The starting design is an 85-residue minibinder of three helices, modelled against a DUF5655 domain-containing protein from Corynebacterium. Every structure and binding outcome here is a computer prediction, not a measurement.

Target sequence: MNNRDDVLEYFGARDAELALYDAFESAVLERWPDTRITVHRTQVSFYNRYLFAVASLPYRRMNGWPEHCLVITFGVTDQLTSPRIAVATEPYPRRWTHHVVVSRPEEIDDELMGWVGQAWTFSMEK

Starting binder sequence: GFIFFEPAFFFAAAWIMDELGFPEELYDKWYDAAEEILEIAEEELEEEEDDDDDDFTEEQYARFFSRLKRRFRKLLAKYEDENRQ

The binder's first helix lies across the target's strands, with F11 among target residues L51, F52, A53, T73, F74, G75 and T97, and W15 against the target's G75, P91, Y92, R95 and T97. The second helix reaches the target's H40 and Y50, and the third touches its P91. Each candidate carries edits to the binder and is compared with the parent sequence, the best design so far.

Does P7R+Y31R retain, exceed or fall short of the parent sequence's predicted binding? It falls short. Binder P7 sat against the target's V54 and T73, and binder Y31 against its H40. The candidate cannot be placed reliably, so its contacts are unknown. A long, charged arginine may fit poorly at either site.

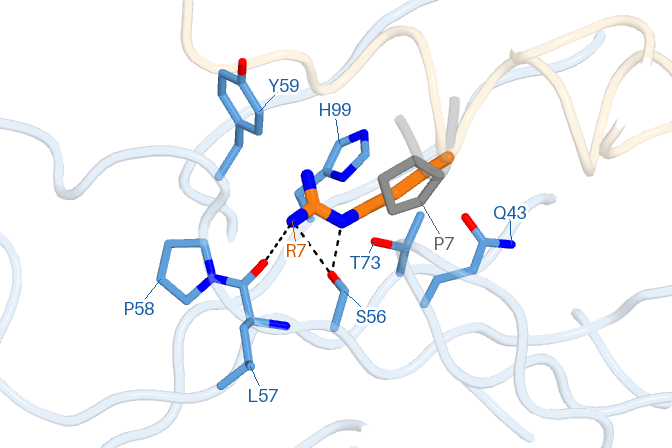
P7R near target Q43, Y59 and T73, with the old side chain gray, the new one orange and target residues blue. The close-ups each come from a single predicted structure, whose polar contacts are dashed; the text goes by what most predictions agree on, which may be fewer bonds.

Is F2V bad news for binding? No, the prediction is neither good nor bad. F2, in the binder's opening loop, had no consistent partner, and valine only grazes the target's T89. The position seems peripheral.

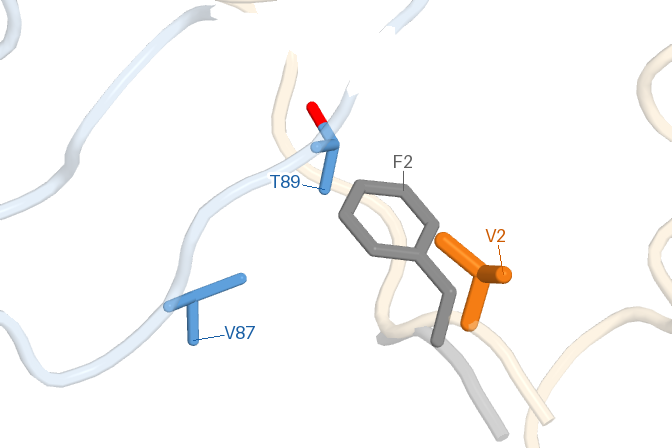
F2V beside target V87 and T89.

Is it true that F11L+A12I would leave binding unaffected? Yes, predicted binding is essentially unchanged. In the first helix, leucine keeps the target's L51, F74 and T97 but loses F52, A53, T73 and G75, while isoleucine meets target P91 as alanine did. A smaller hydrophobic residue at 11 appears tolerable, at least alongside I12.

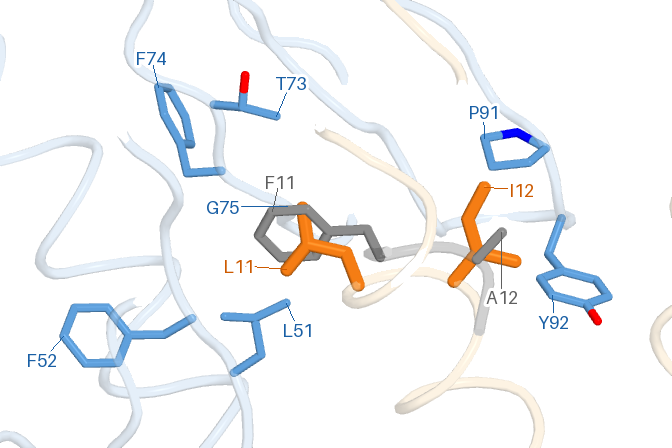
F11L+A12I among target L51, F74, P91 and Y92.

Does binding survive F11L+D28W intact? No, it is predicted to weaken, and no dependable pose emerges. Tryptophan cannot form the salt bridge that D28, in the binder's second helix, made with target R36. Since F11L was just tolerated, suspicion falls on D28W, although A12I may have compensated earlier.

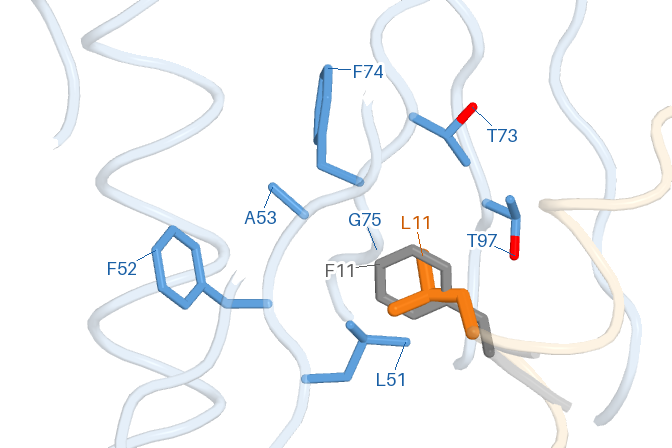
F11L among target L51, F52, F74 and T97.

Should we expect P7A+E43D to leave binding intact, or change it? The predicted change is for the better, and this candidate becomes the parent sequence. Alanine keeps proline's contacts with target V54 and T73, while binder position 43 has no regular partner before or after. Binder D18 also gains a hydrogen bond to target Y50. Alanine may steady the first helix while staying small, but neither edit is tested alone.

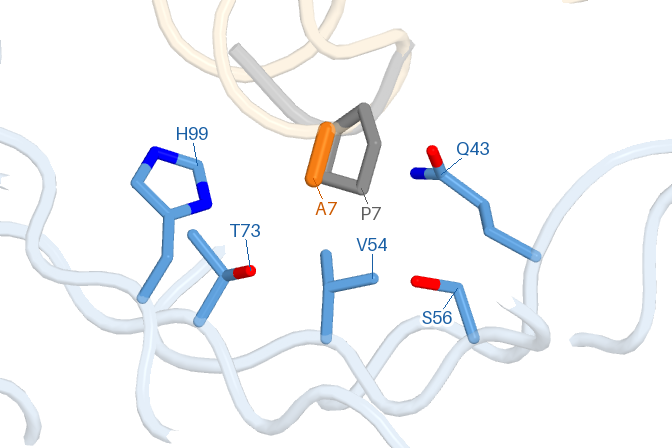
P7A beside target V54 and T73.

Is the W15A+E19A+E35I variant a stronger binder? No, it is predicted to be far weaker, with no trustworthy pose. The edits remove the binder's broad tryptophan ring, the glutamate that hydrogen-bonded to target Y92, and the glutamate that touched target H40 and paired with R41. Losing the ring plausibly costs most, but the effects cannot be separated.

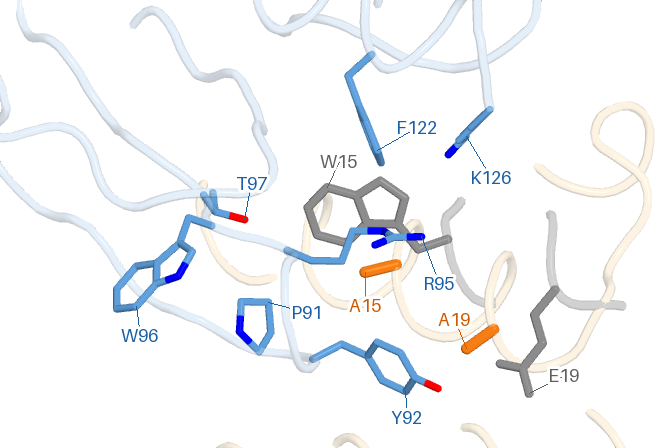
W15A+E19A near target P91, Y92, R95 and T97.

Does A8D retain, exceed or fall short of the parent sequence's binding? It retains it, by prediction. Alanine in the first helix touched target T97, and aspartate adds hydrogen bonds to the target's T89, T97 and H99 and contact with P91. The cost of taking a charge out of water may offset those gains, as may the lost bond between binder D18 and target Y50. The edit is not kept.

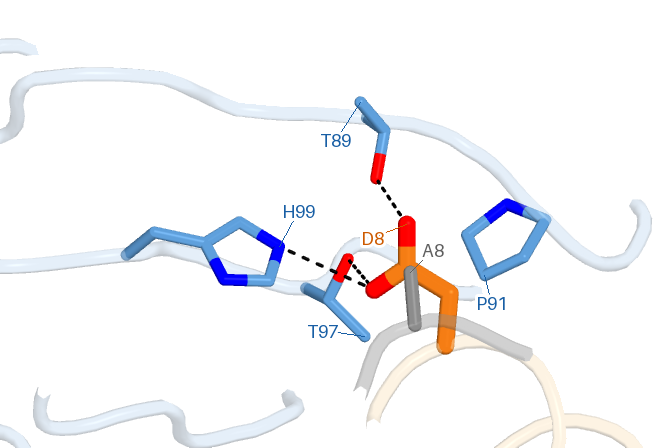
A8D among target T89, P91, T97 and H99.

Might F4Y be bad news for binding? No, the computed result is about even. In the opening loop, phenylalanine only brushed target Y59, whereas tyrosine lies against the target's V87, T89 and H99. More contact does not guarantee a better prediction.

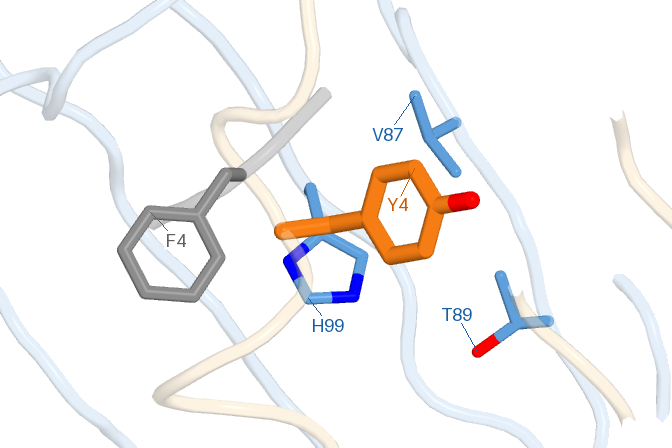
F4Y near target V87, T89 and H99, with the old binder overlaid on the new pose.

Is it true that I16L would leave binding unaffected? No, predicted binding rises, and the edit is carried forward. Both side chains rest against target Y92, but binder A8 now reaches target P91, and binder Y61 hydrogen-bonds to that proline's backbone. Leucine generally suits helices better than isoleucine and may seat the binder more snugly on this loop.

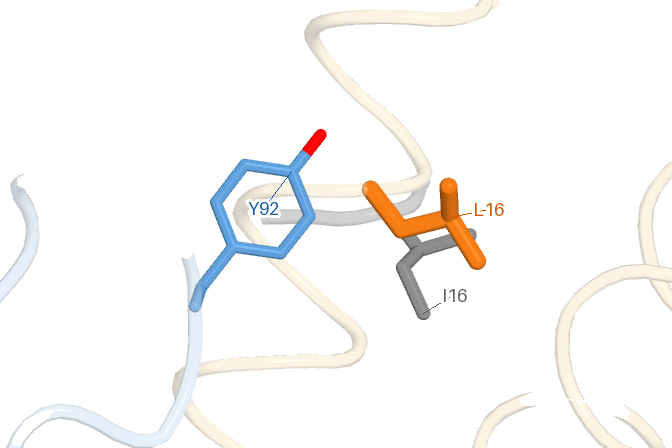
I16L against target Y92.

Does binding survive I3L+E6P+E19D intact? Yes, and it is predicted to improve, so all three edits join the parent sequence. Each keeps its target partners: L3 meets V87, P6 meets T42 and Y59, and D19 hydrogen-bonds to Y92. Binder E42 gains a hydrogen bond to target Y59. Proline may help by stiffening the start of the first helix, though the contacts single out no edit.

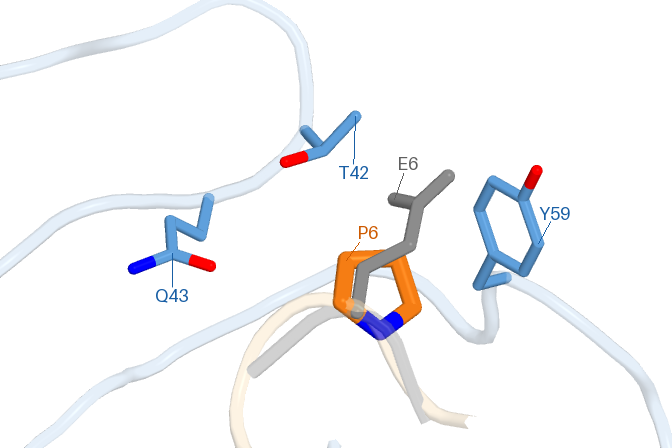
E6P beside target T42, Q43 and Y59.

Should we expect D18R+Y31E to change binding? No, predicted binding stays about level. Binder position 18 gives up a hydrogen bond to target Y50 and a salt bridge to K126, but arginine still touches Y50 and bonds to the target backbone at F122 and E125. Binder position 31 trades contact with target H40 for a hydrogen bond to Y47. The exchanges may roughly balance.

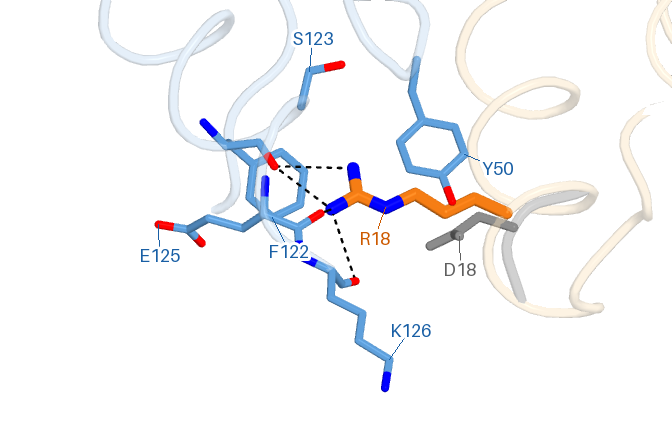
D18R near target Y50, F122, E125 and K126.

Is the D19G+F65L variant a stronger binder? No, its predicted binding is far weaker. Binder D19 and F65, from the first and third helices, both lay against target Y92. Glycine loses the hydrogen bond and hardly reaches the ring, while leucine merely skims target P91. Uncovering Y92 is a likely cause, and glycine may also loosen the helix.

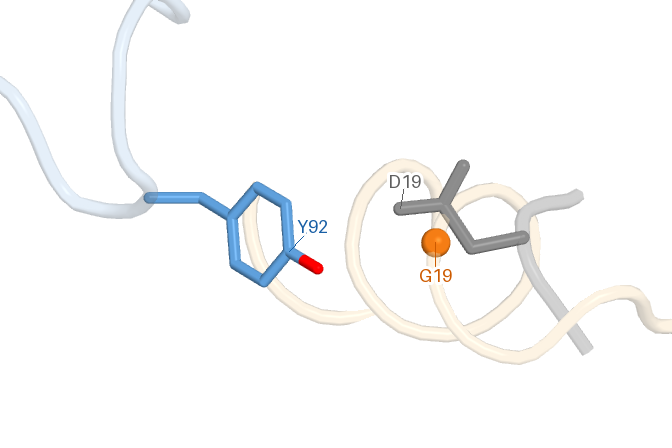
D19G beside target Y92.

Does F11L+L16D retain, exceed or fall short of the parent sequence's predicted binding? It falls far short. Leucine at 11 again holds only the target's L51, F74 and T97. Aspartate at 16 touches and hydrogen-bonds to target Y92, but binder W15 loses contact with that tyrosine and D19 loses its bond to it. Given the earlier tolerance of F11L, a charge in place of hydrophobic L16 is the likelier culprit.

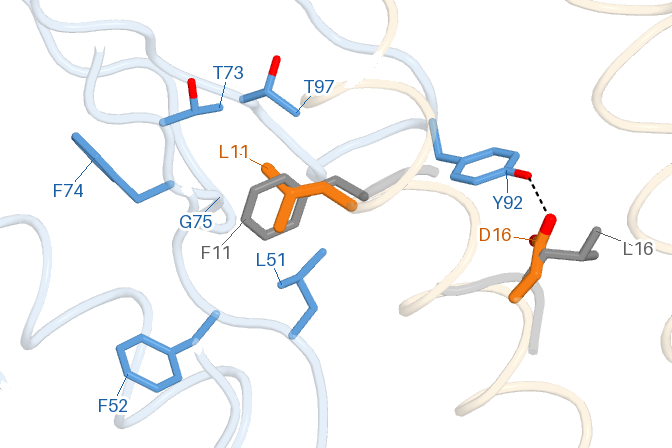
F11L+L16D near target L51, F74, Y92 and T97.

Is F10Y+F11E bad news for binding? Yes, the prediction is worse. Tyrosine keeps phenylalanine's contact with target Q43. Glutamate hydrogen-bonds to the target's T97 and G75 backbone and still touches L51 and F74, but loses F52, A53 and T73. Those bonds probably cannot repay burying a charge in a largely nonpolar site.

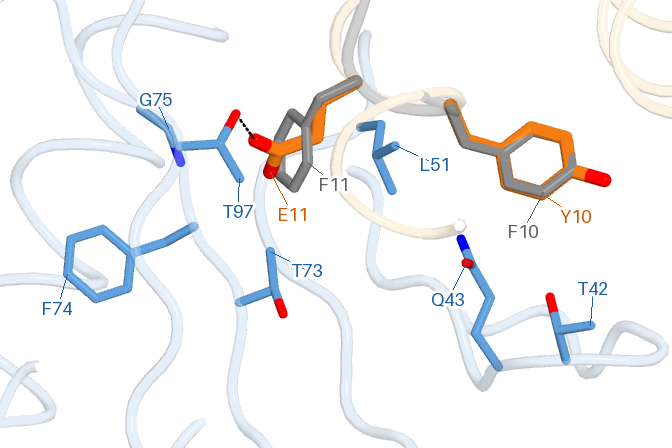
F10Y+F11E near target Q43, L51, G75 and T97.

Is it true that A8D+D55V would leave binding unaffected? No, predicted binding rises, and both edits are kept. Binder D8 hydrogen-bonds to the target's T97 and H99 and rests against T89 and P91. In the loop after the second helix, V55 exchanges a salt bridge with target R60 for contact with target R61. A8D alone was neutral in an earlier parent sequence, so the gain may come from valine, the pairing or the changed background.

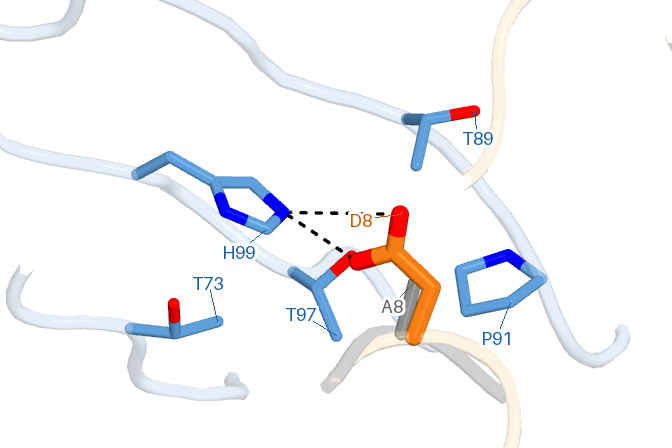
A8D among target T73, T89, P91, T97 and H99.

Does binding survive L38P intact? No, it weakens in the prediction. Leucine only lightly touched the target's R41 and T42, and proline has no lasting partner. Proline probably distorts the middle of the second helix, which would explain why binder W30 and Y31 lose hold of target Y47 and H40.

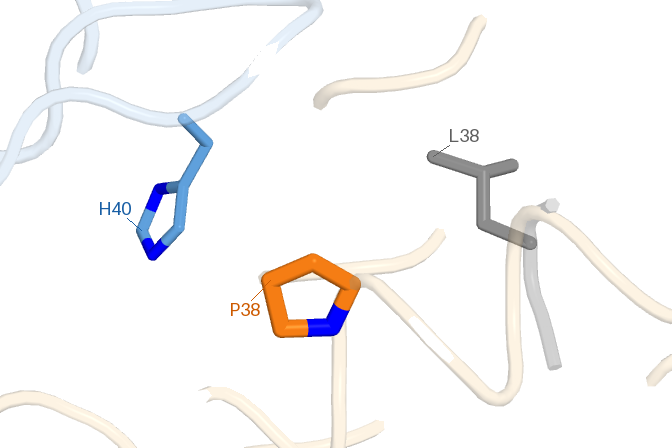
L38P near target H40, with the old binder overlaid on the new pose.

Should we expect D18M+D53W to change binding? No, it is predicted to stay intact. Methionine still lies against target Y50, without aspartate's hydrogen bond to it or salt bridge to K126. Binder loop position 53 loses only a faint contact with target R60. As with arginine at 18, touching Y50 may be enough.

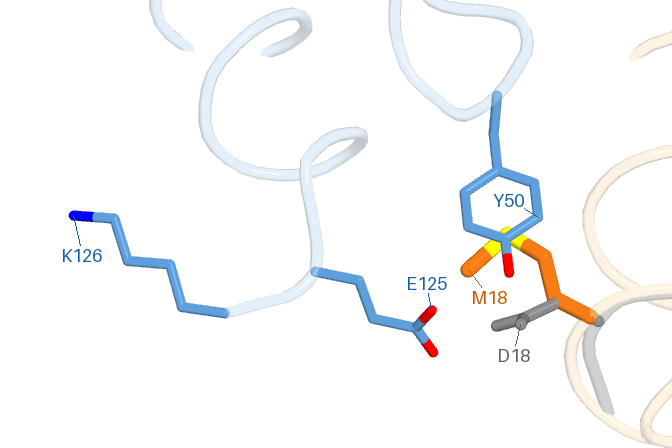
D18M near target Y50, E125 and K126.

Is the G21E+E42V+D53N variant a stronger binder? No, it is predicted to be weaker. Neither E21 nor N53, both in binder loops, settles against the target. Valine removes binder E42's salt bridge to target R41, and binder E35 and E39 lose theirs too. Breaking up this acidic cluster is a plausible cause, though losing the flexible glycine could also matter.

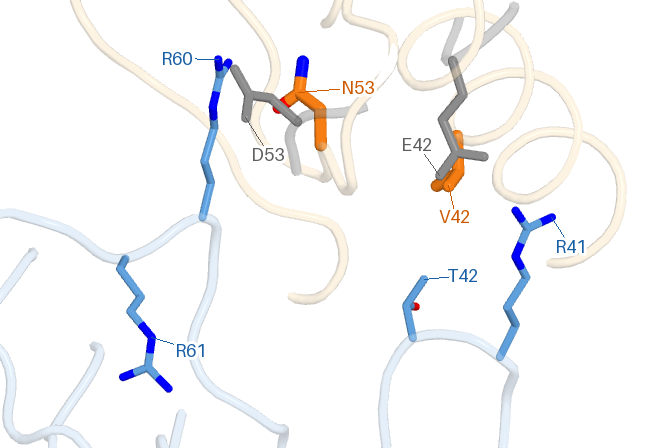
E42V+D53N near target R41, T42, R60 and R61.

The best design overall is the A8D+D55V candidate, which carries I3L+E6P+P7A+A8D+I16L+E19D+E43D+D55V relative to the start. Its predicted binding is far better than the starting design's, and its interface is modelled with confidence.

Final binder sequence: GFLFFPADFFFAAAWLMDDLGFPEELYDKWYDAAEEILEIAEDELEEEEDDDDDVFTEEQYARFFSRLKRRFRKLLAKYEDENRQ

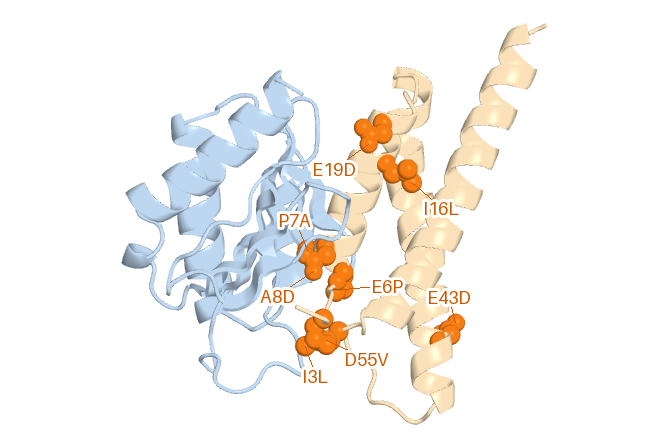
The whole final complex, with the target pale blue, the binder pale orange and side chains that differ from the start as orange spheres.

The predictions favor a binder whose first helix covers the target's strands and the loop bearing P91 and Y92. Binder position 11 suits a hydrophobic side chain, phenylalanine or possibly leucine, against target L51, F74 and T97. Around target Y92, the favored set is the binder's W15, leucine at 16, a hydrogen-bonding acid at 19 and F65; every candidate that stripped this group or put a charge at 16 fared far worse. A small residue fits at binder position 7, and aspartate at 8 can pair with target T97 and H99. Acids at binder positions 35, 39 and 42 complement target R41, while positions 2, 4 and 18 allow some variety.

The predictions argue against charge at binder positions 11 and 16 and proline in the middle of the second helix. More tentatively, they also disfavor arginine at 7 or 31, tryptophan at 28 and glycine at 19, all of which were tested only alongside other edits.